# A minibinder against NAD(P)H-quinone oxidoreductase subunit I

The target is NAD(P)H-quinone oxidoreductase subunit I, chloroplastic, from Thermodesulfobacteriota.

Target sequence: MAKKLLKELLIDRARCKGCGICVHFCPKDVLVLDEEDKAAAMSLKDCIACGMCELYCPDLAIEVVAEDAPRAAGAAPETCETAGSAS

Starting binder: SRAFRRRMERMVERMEARFGREAPELMALFREMVERWIALVERERPESARDRMFLLAEPLMKWRERAEERGISIEKIRGFHRDMMYRIMDILHQ

This is the structural model for those sequences.
């Protein structure tokens, strides 16, 4: 199974309705509901970038950005292949 | 088990009423997704609602991927996805 590194965890507070699904299912307890019942990250270092919070959020309030070597705009040719040594 | 199946059938009927004319391909893929989810639940026999929801992850991801591969507009996919998740949450909350 390929391992991913978290680059950023984005939570849109205006979209979040405080349902608690992401908190309940996070295996590393990264997320909490704050005093306003909005999802908030408590410890990003523990995140394994599994993406379940993003996938399950009914309000599309969460984005998990995970990459090993992101070069989307100025990508060198070496970053687009998966057959050789990916980096 | 019978109650879960009946609730899933009701959800499929409501989704068809809302999206059947506008998005027949999304409905077909959704029915396949629901069949996969039920099959996984019957095989794994999860003891909790949380474990049952965990089994949804793969079917949902494939539904999204197949919808995008067919060129269905992103607006339609997002609308369908949102309505589906709200209905699933209602079932889970019960």
């Amino acid at each position: 199974m390929a391992k991913k590194l978290l680059k950023e965890l984005l939570i849109d507070r205006a979209r979040c309705k405080g349902c608690g699904i992401c908190v309940h299912f996070c295996p590393k307890d990264v997320l909490v509901l704050d005093e306003e019942d909005k999802a908030a990250a408590m410890s990003l270092k523990d995140c394994i970038a599994c993406g379940m919070c993003e996938l399950y959020c009914p309000d599309l309030a969460i984005e998990v950005v995970a990459e090993d070597a992101p070069r989307a705009a100025g990508a060198a040719p070496e970053t687009c292949e998966t057959a050789g040594s990916a980096s | 088990s019978r109650a879960f199946r009946r609730r899933m059938e009701r959800m499929v009927e409501r989704m068809e009423a809302r999206f059947g004319r506008e998005a027949p391909e999304l409905m077909a893929l959704f029915r396949e997704m629901v069949e996969r989810w039920i099959a996984l639940v019957e095989r794994e026999r999860p003891e909790s609602a949380r474990d049952r929801m965990f089994l949804l992850a793969e079917p949902l991801m494939k539904w999204r991927e197949r919808a995008e591969e067919r060129g269905i507009s992103i607006e339609k996919i997002r609308g369908f996805h949102r309505d589906m998740m709200y209905r699933i949450m209602d079932i889970l909350h019960q």

Every structure and every effect on binding described here is computed, and none is measured.

## Round 1

Met85Leu and Met89Ile alter the binder's helix 4, where Met85 rests on target Tyr56 and Pro58, and Met89 on target Ile21. Predicted affinity is essentially unchanged, so the starting design remains the reference. Leu85 gives up Pro58 while Ile89 adds target Phe25, which may be an even trade.

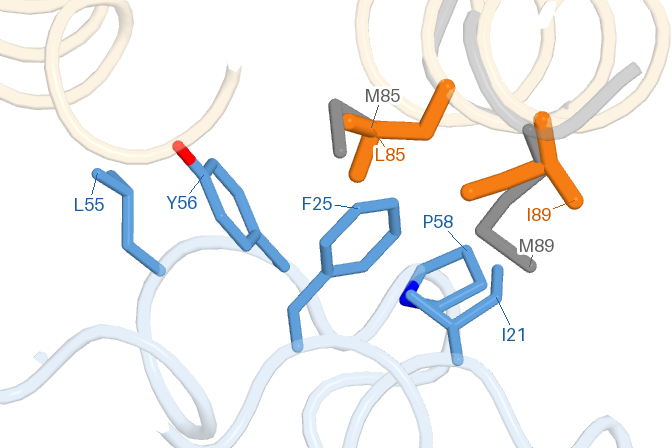
Met85Leu and Met89Ile near target Ile21, Phe25, Tyr56 and Pro58, with old side chains gray, new ones orange and target residues blue. Throughout, dashed lines are the polar contacts of just the one model drawn; the description keeps to bonds found in a majority of the models.

## Round 2

Met53Leu changes a helix 3 residue that packs against target Phe25 and makes a backbone hydrogen bond to target Tyr56. Predicted affinity holds level, and the reference stays. Leucine, similarly sized and nonpolar, preserves both interactions, and binder Arg50 gains a hydrogen bond to the backbone of target Cys26 without evident benefit.

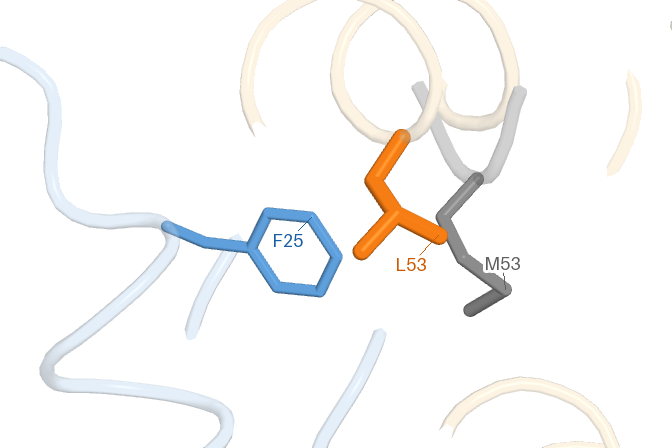
Met53Leu beside target Phe25.

## Round 3

Leu60Glu is paired with Tyr86Trp. Binder Leu60, in helix 3, touches target Leu55, while Tyr86, in helix 4, lies on target Pro58 and hydrogen-bonds to target Asp59. Predicted affinity decreases, and the pair is dropped. No reliable pose emerges. A charge against leucine could be costly, as could a larger ring lacking the hydroxyl.

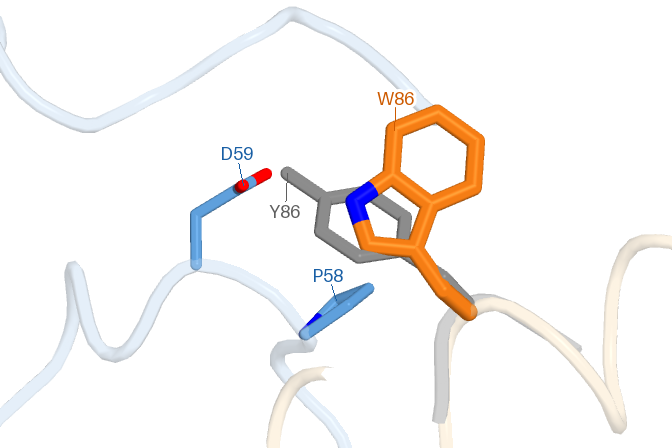
Tyr86Trp overlaid on the earlier pose, with target Pro58 and Asp59.

## Round 4

Met85Asn and Tyr86Asn put short amides in place of two binder side chains covering target Pro58 and its neighbors. The result is a decrease in predicted affinity, so neither is kept. The model cannot place this binder with confidence, plausibly because too much nonpolar surface has gone from helix 4.

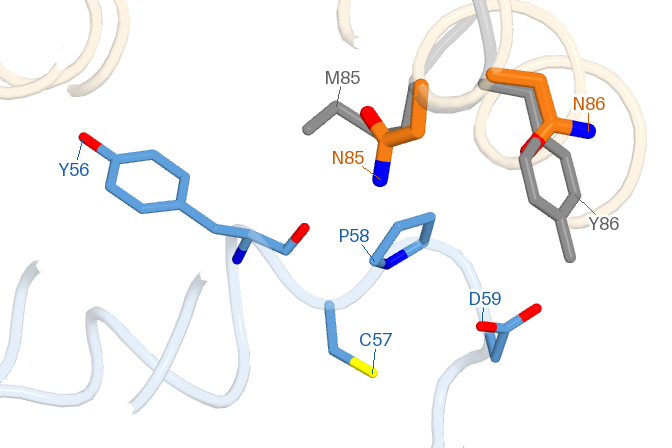
Met85Asn and Tyr86Asn overlaid on the earlier pose, with target Tyr56, Cys57, Pro58 and Asp59.

## Round 5

Met53Leu, at the contact with target Phe25, now comes with Trp63Phe, at a helix 3 position with no lasting target contact. Predicted affinity increases, and this design becomes the reference.

Leu53 packs on target Tyr56 as well as Phe25 and retains its backbone hydrogen bond. Binder Ala57 gains a backbone hydrogen bond to Tyr56, binder Ile74 meets target Leu60, and binder Glu75 forms a salt bridge with target Arg15. Since Met53Leu alone was neutral, Trp63Phe seems to make the difference, at least alongside Leu53. Phe63 has no steady contact either, so it may act by letting the binder's helices settle differently.

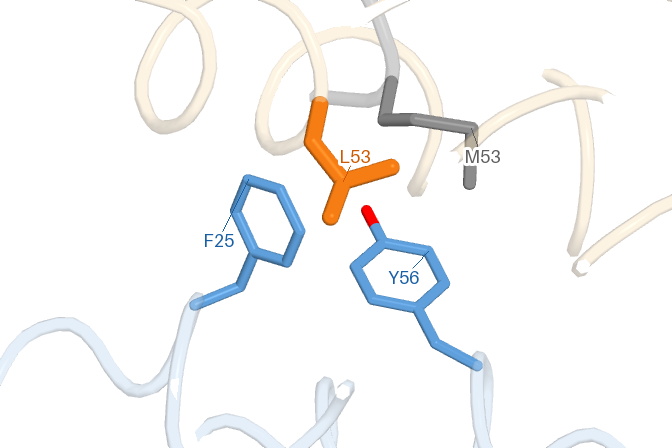
Met53Leu with target Phe25 and Tyr56.

## Round 6

Ala57Met lengthens the helix 3 residue whose backbone bonds to target Tyr56. Predicted affinity decreases, leaving the reference as it was.

Methionine reaches target Met52 and Leu55, but the hydrogen bond disappears. Despite new contacts from binder Arg78 and His81, the Glu75 salt bridge goes too, as does the packing of binder Arg50 on target Phe25 and binder Met61 on target Leu55. In this background, the longer side chain apparently fits only at its neighbors' expense.

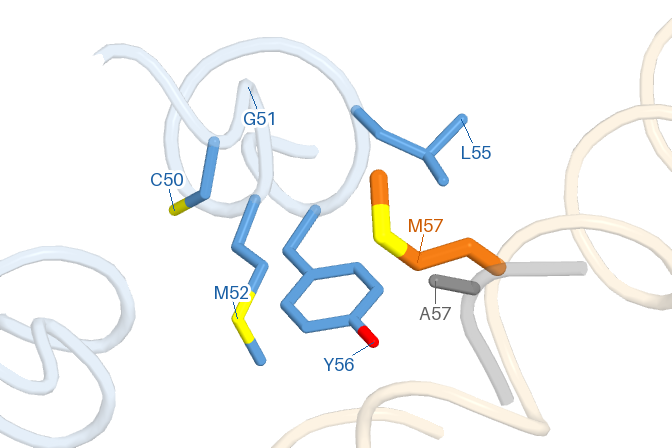
Ala57Met with target Met52, Leu55 and Tyr56.

## Round 7

Arg78Glu and Tyr86Val both fall in helix 4. Arg78 lies against target Leu60, near the like charge of target Arg15, and Tyr86 now covers target Cys19 and Pro58. Predicted affinity decreases sharply, and the changes are discarded.

There is no trustworthy pose to inspect. Reversing the charge looks attractive beside Arg15, but any benefit may be outweighed by losing arginine's long packing surface, the tyrosine ring, or both.

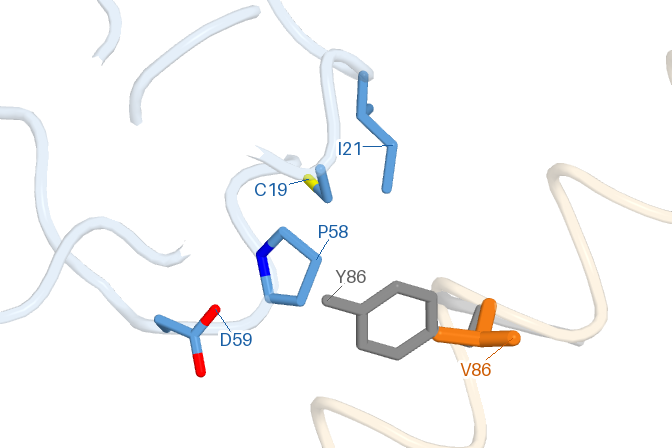
Tyr86Val overlaid on the earlier pose, with target Cys19, Ile21, Pro58 and Asp59.

## Round 8

Leu56Ile and Leu60Phe sit a turn apart on the binder's helix 3. Both leucines touch target Tyr56, and the second also touches target Leu55. With predicted affinity decreasing, the reference stands.

Ile56 keeps its contact, but Phe60 holds only Leu55, and the Ala57 hydrogen bond and Glu75 salt bridge are lost. Either the branching of isoleucine or the bulk of phenylalanine could disturb the seating.

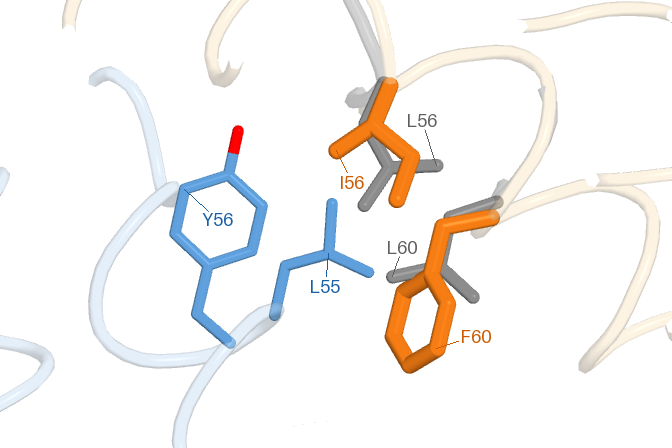
Leu56Ile and Leu60Phe against target Leu55 and Tyr56.

## Round 9

Leu60Phe is tested alone, at the binder's contact with target Leu55 and Tyr56. Predicted affinity decreases, so leucine stays.

The ring touches both residues, and binder Met85 gains target Ile21. Farther along, binder His81 shifts its hydrogen bond from the backbone of target Cys57 to that of Tyr56, while binder Ile74 and Glu75 lose their partners. A rigid ring here probably nudges the rest of the interface out of position.

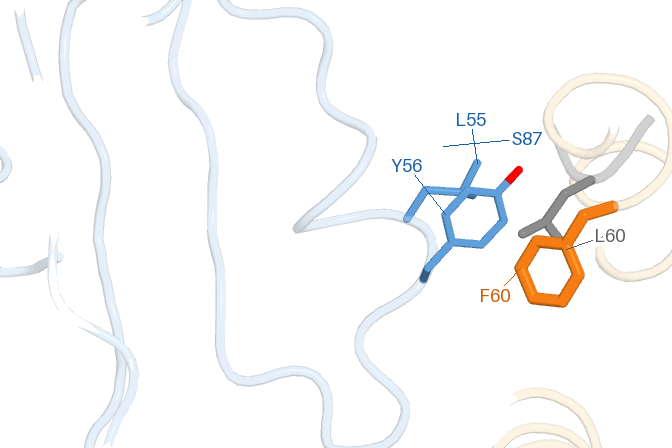
Leu60Phe with target Leu55 and Tyr56.

## Round 10

Glu75Gln neutralizes the binder loop residue that pairs with target Arg15. A decrease in predicted affinity follows, and glutamate is retained. Glutamine has nearly the same shape yet makes no persistent contact, which suggests that the charge is what matters.

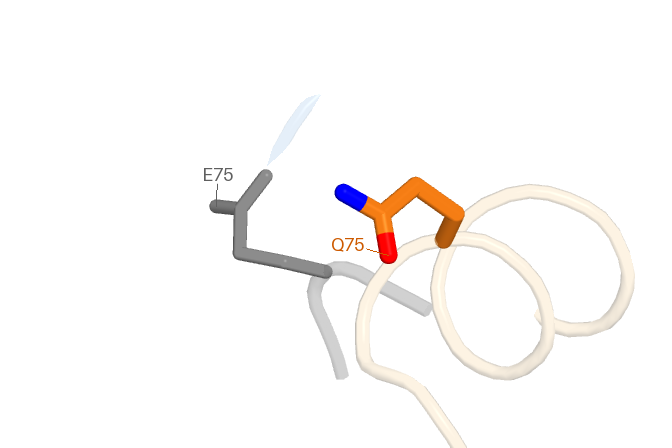
Glu75Gln, with the old binder overlaid on the new pose and no target residue near enough to draw.

## Round 11

Phe54Met replaces the helix 3 ring that rests on target Met52. Predicted affinity decreases, and the change is set aside. Met54 touches the same residue, so the contacts offer no explanation, though a flat ring may cover that methionine better than a flexible chain does.

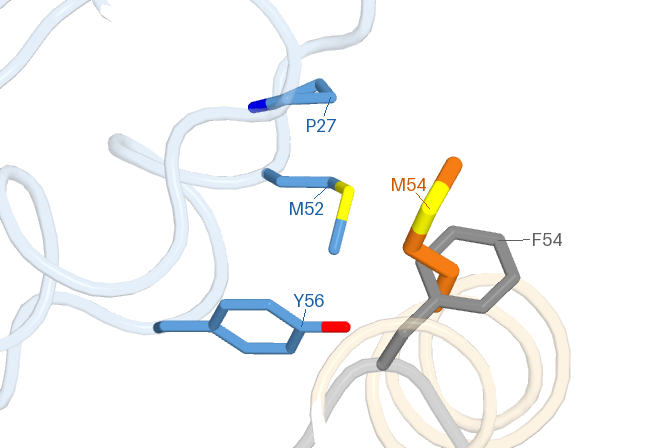
Phe54Met with target Pro27, Met52 and Tyr56.

## Round 12

Leu60Met revisits the binder position facing target Leu55 and Tyr56. This time predicted affinity increases, and Met60 enters the reference. Its partners are the same, so the contacts alone do not account for the gain. An unbranched, flexible chain may follow this surface more closely than leucine or phenylalanine can.

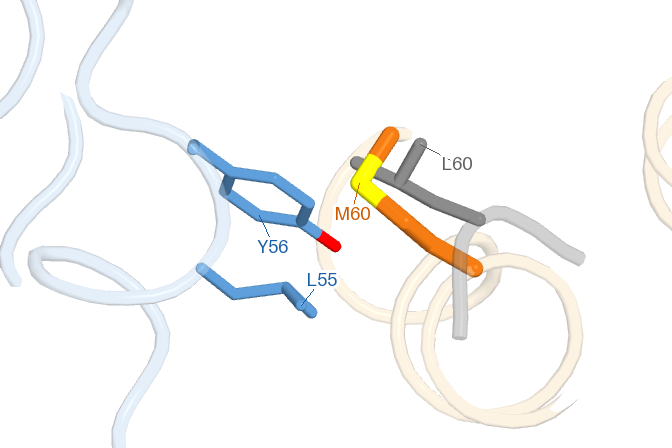
Leu60Met against target Leu55 and Tyr56.

## Round 13

Arg50Trp is combined with Ala57Met, both in helix 3. Arg50 currently hydrogen-bonds to the backbone of target His24, packs on target Phe25 and forms a salt bridge with target Asp29. Ala57 has its backbone bond to target Tyr56. Predicted affinity decreases steeply, and the reference is unchanged.

Trp50 spreads across target His24 through Pro27, and Met57 covers target Gly51, Met52 and Leu55 while keeping the backbone bond. However, arginine's polar interactions vanish, along with contacts from binder Ile74, Glu75 and His81. The extra packing seems a poor substitute.

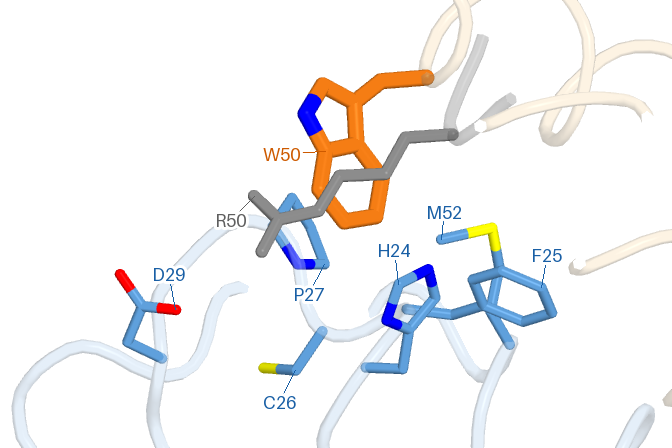
Arg50Trp with target His24, Phe25, Cys26, Pro27 and Asp29.

## Round 14

Asp51Pro changes a helix 3 residue that has no stable contact with the target. Predicted affinity decreases, so aspartate remains. Proline makes no steady contact either, and the cost may lie in altering the backbone next to binder Arg50.

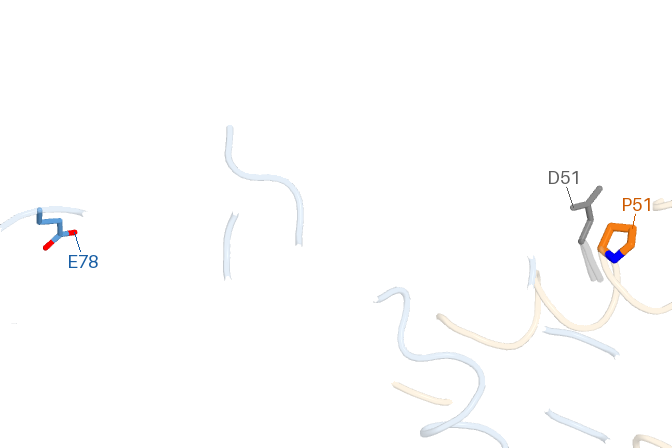
Asp51Pro near target Glu78.

## Round 15

Glu9Arg, in helix 1 and without a regular target partner, accompanies Arg50Trp, at the contact with target His24, Phe25 and Asp29. There is a large decrease in predicted affinity, and both are rejected.

Arg9 finds no partner, Trp50 only packs on His24 and Phe25, and the pose shifts. Binder Phe54 and His81 pick up contacts, but binder Arg64 releases target Leu55 and binder Ile74 leaves target Leu60. Losing the Arg50 anchor could explain this, although the charge reversal may contribute.

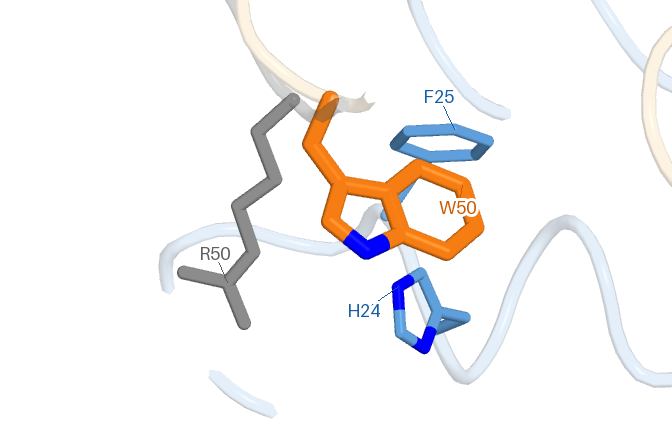
Arg50Trp with target His24 and Phe25, the old binder overlaid on the new pose.

## Round 16

Asp51Phe puts an aromatic ring at a binder position with no consistent target contact. Predicted affinity decreases markedly, and the change is not adopted.

Phe51 gains no partner. Binder His81 reaches target Tyr56, but binder Arg50, Arg64 and Ile74 each lose a contact. Taken with the proline result, this suggests that Asp51 supports the binder's local structure, and so the interface indirectly.

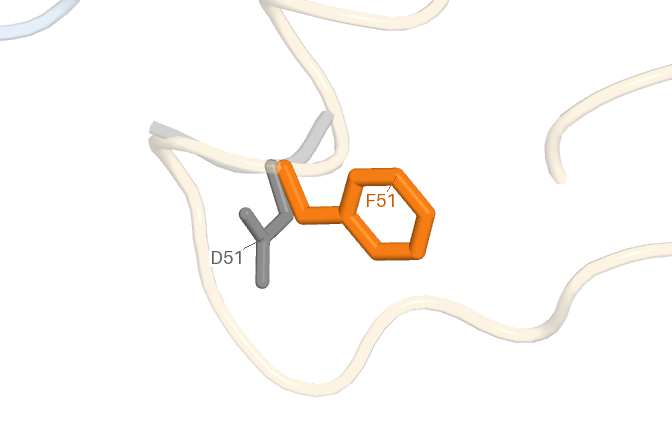
Asp51Phe, with the old binder overlaid on the new pose and no target residue within drawing range.

## Round 17

Phe54Pro and Ala57Pro replace the binder's ring on target Met52 and the residue hydrogen-bonded to target Tyr56. Predicted affinity decreases by a wide margin, so the reference holds. The pose becomes uncertain. Proline cannot donate a backbone hydrogen bond, and two so close together probably distort helix 3.

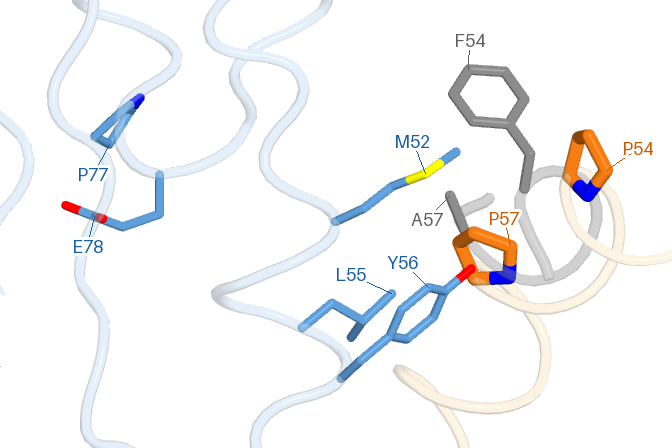
Phe54Pro and Ala57Pro near target Met52, Leu55 and Tyr56.

## Round 18

Arg50Trp, at the binder's link to target His24, Phe25 and Asp29, is joined by Ala67Leu, a helix 3 position without a lasting target contact. Predicted affinity decreases, and the pair is left behind.

Trp50 packs on His24 and Phe25 without polar bonds, and Leu67 has no steady partner. Tryptophan has now fared poorly with three different companions, which implicates the loss of arginine, though it is never tested alone.

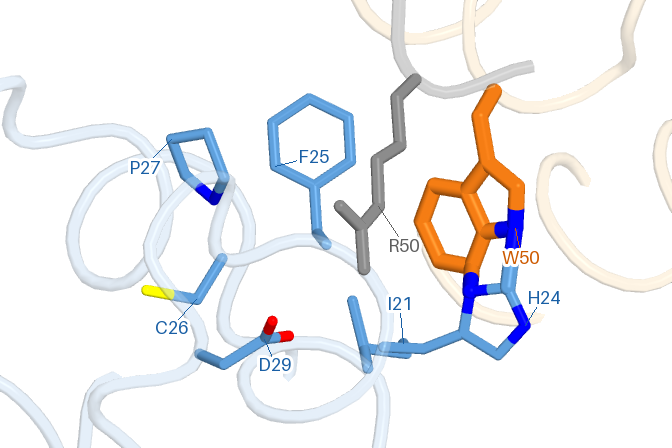
Arg50Trp with target His24, Phe25, Pro27 and Asp29.

## Round 19

Ala57Met is paired with Ala67Leu. The first alanine bonds to target Tyr56 through its backbone, and the second has no regular target contact. Predicted affinity increases, and both changes are carried forward.

Met57 packs on target Met52, Leu55 and Tyr56 while preserving the hydrogen bond it lost in round 6. Leu67 still has no steady contact. Met60, Leu67 or both may help accommodate the longer side chain, but these rounds cannot separate their contributions.

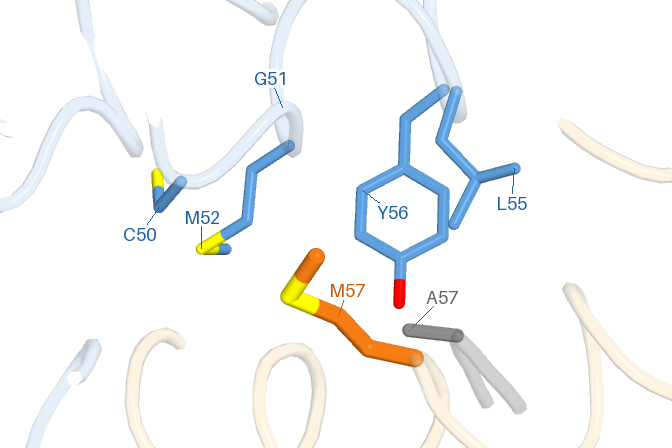
Ala57Met with target Met52, Leu55 and Tyr56.

## The final design

The round 19 design is the best overall, carrying Met53Leu, Ala57Met, Leu60Met, Trp63Phe and Ala67Leu. Its predicted affinity is far above that of the start, and its interface is modelled with confidence.

Final binder: SRAFRRRMERMVERMEARFGREAPELMALFREMVERWIALVERERPESARDRLFLLMEPMMKFRERLEERGISIEKIRGFHRDMMYRIMDILHQ

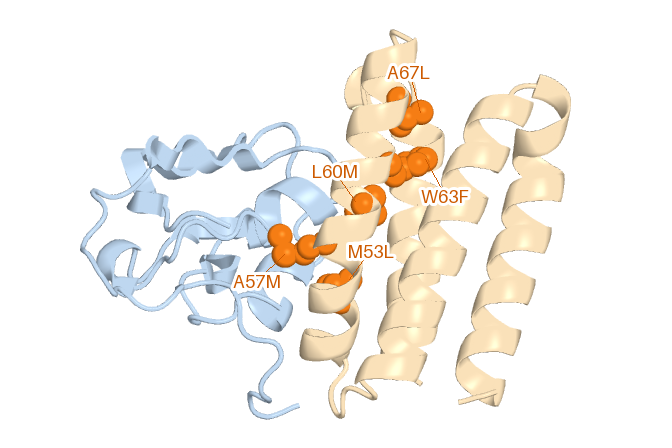
The final complex, with the target pale blue, the binder pale orange and the changed side chains as orange spheres.

## What this target wants

The predictions favor a nonpolar face on the binder's helix 3, laid across target Phe25, Met52, Leu55 and Tyr56. That means leucine or methionine at 53, phenylalanine at 54, leucine at 56 and flexible methionine at 60. Methionine at 57 is favored only in context, here with Met60, Leu67 and Arg50, and with the backbone bond to target Tyr56 intact.

On helix 4, the favored designs keep sizeable side chains at 85, 86 and 89 over target Ile21 and Pro58, with Tyr86 also reaching target Cys19. Leu85 and Ile89 are tolerated together, whereas every design replacing Tyr86 loses a well-defined pose, though always with a second change present.

Around this core, binder Arg50, Arg64 and His81 hydrogen-bond to the target backbone, and binder Ile74 and Arg78 pack on target Leu60. The predictions also favor a negative charge at binder position 75, facing target Arg15.

They disfavor proline in helix 3, phenylalanine at 60, tryptophan at 50 and combinations that put polar side chains on the nonpolar contacts. Positions without direct contacts deserve care too: keeping Asp51 is favored, and so is Phe63 alongside Leu53.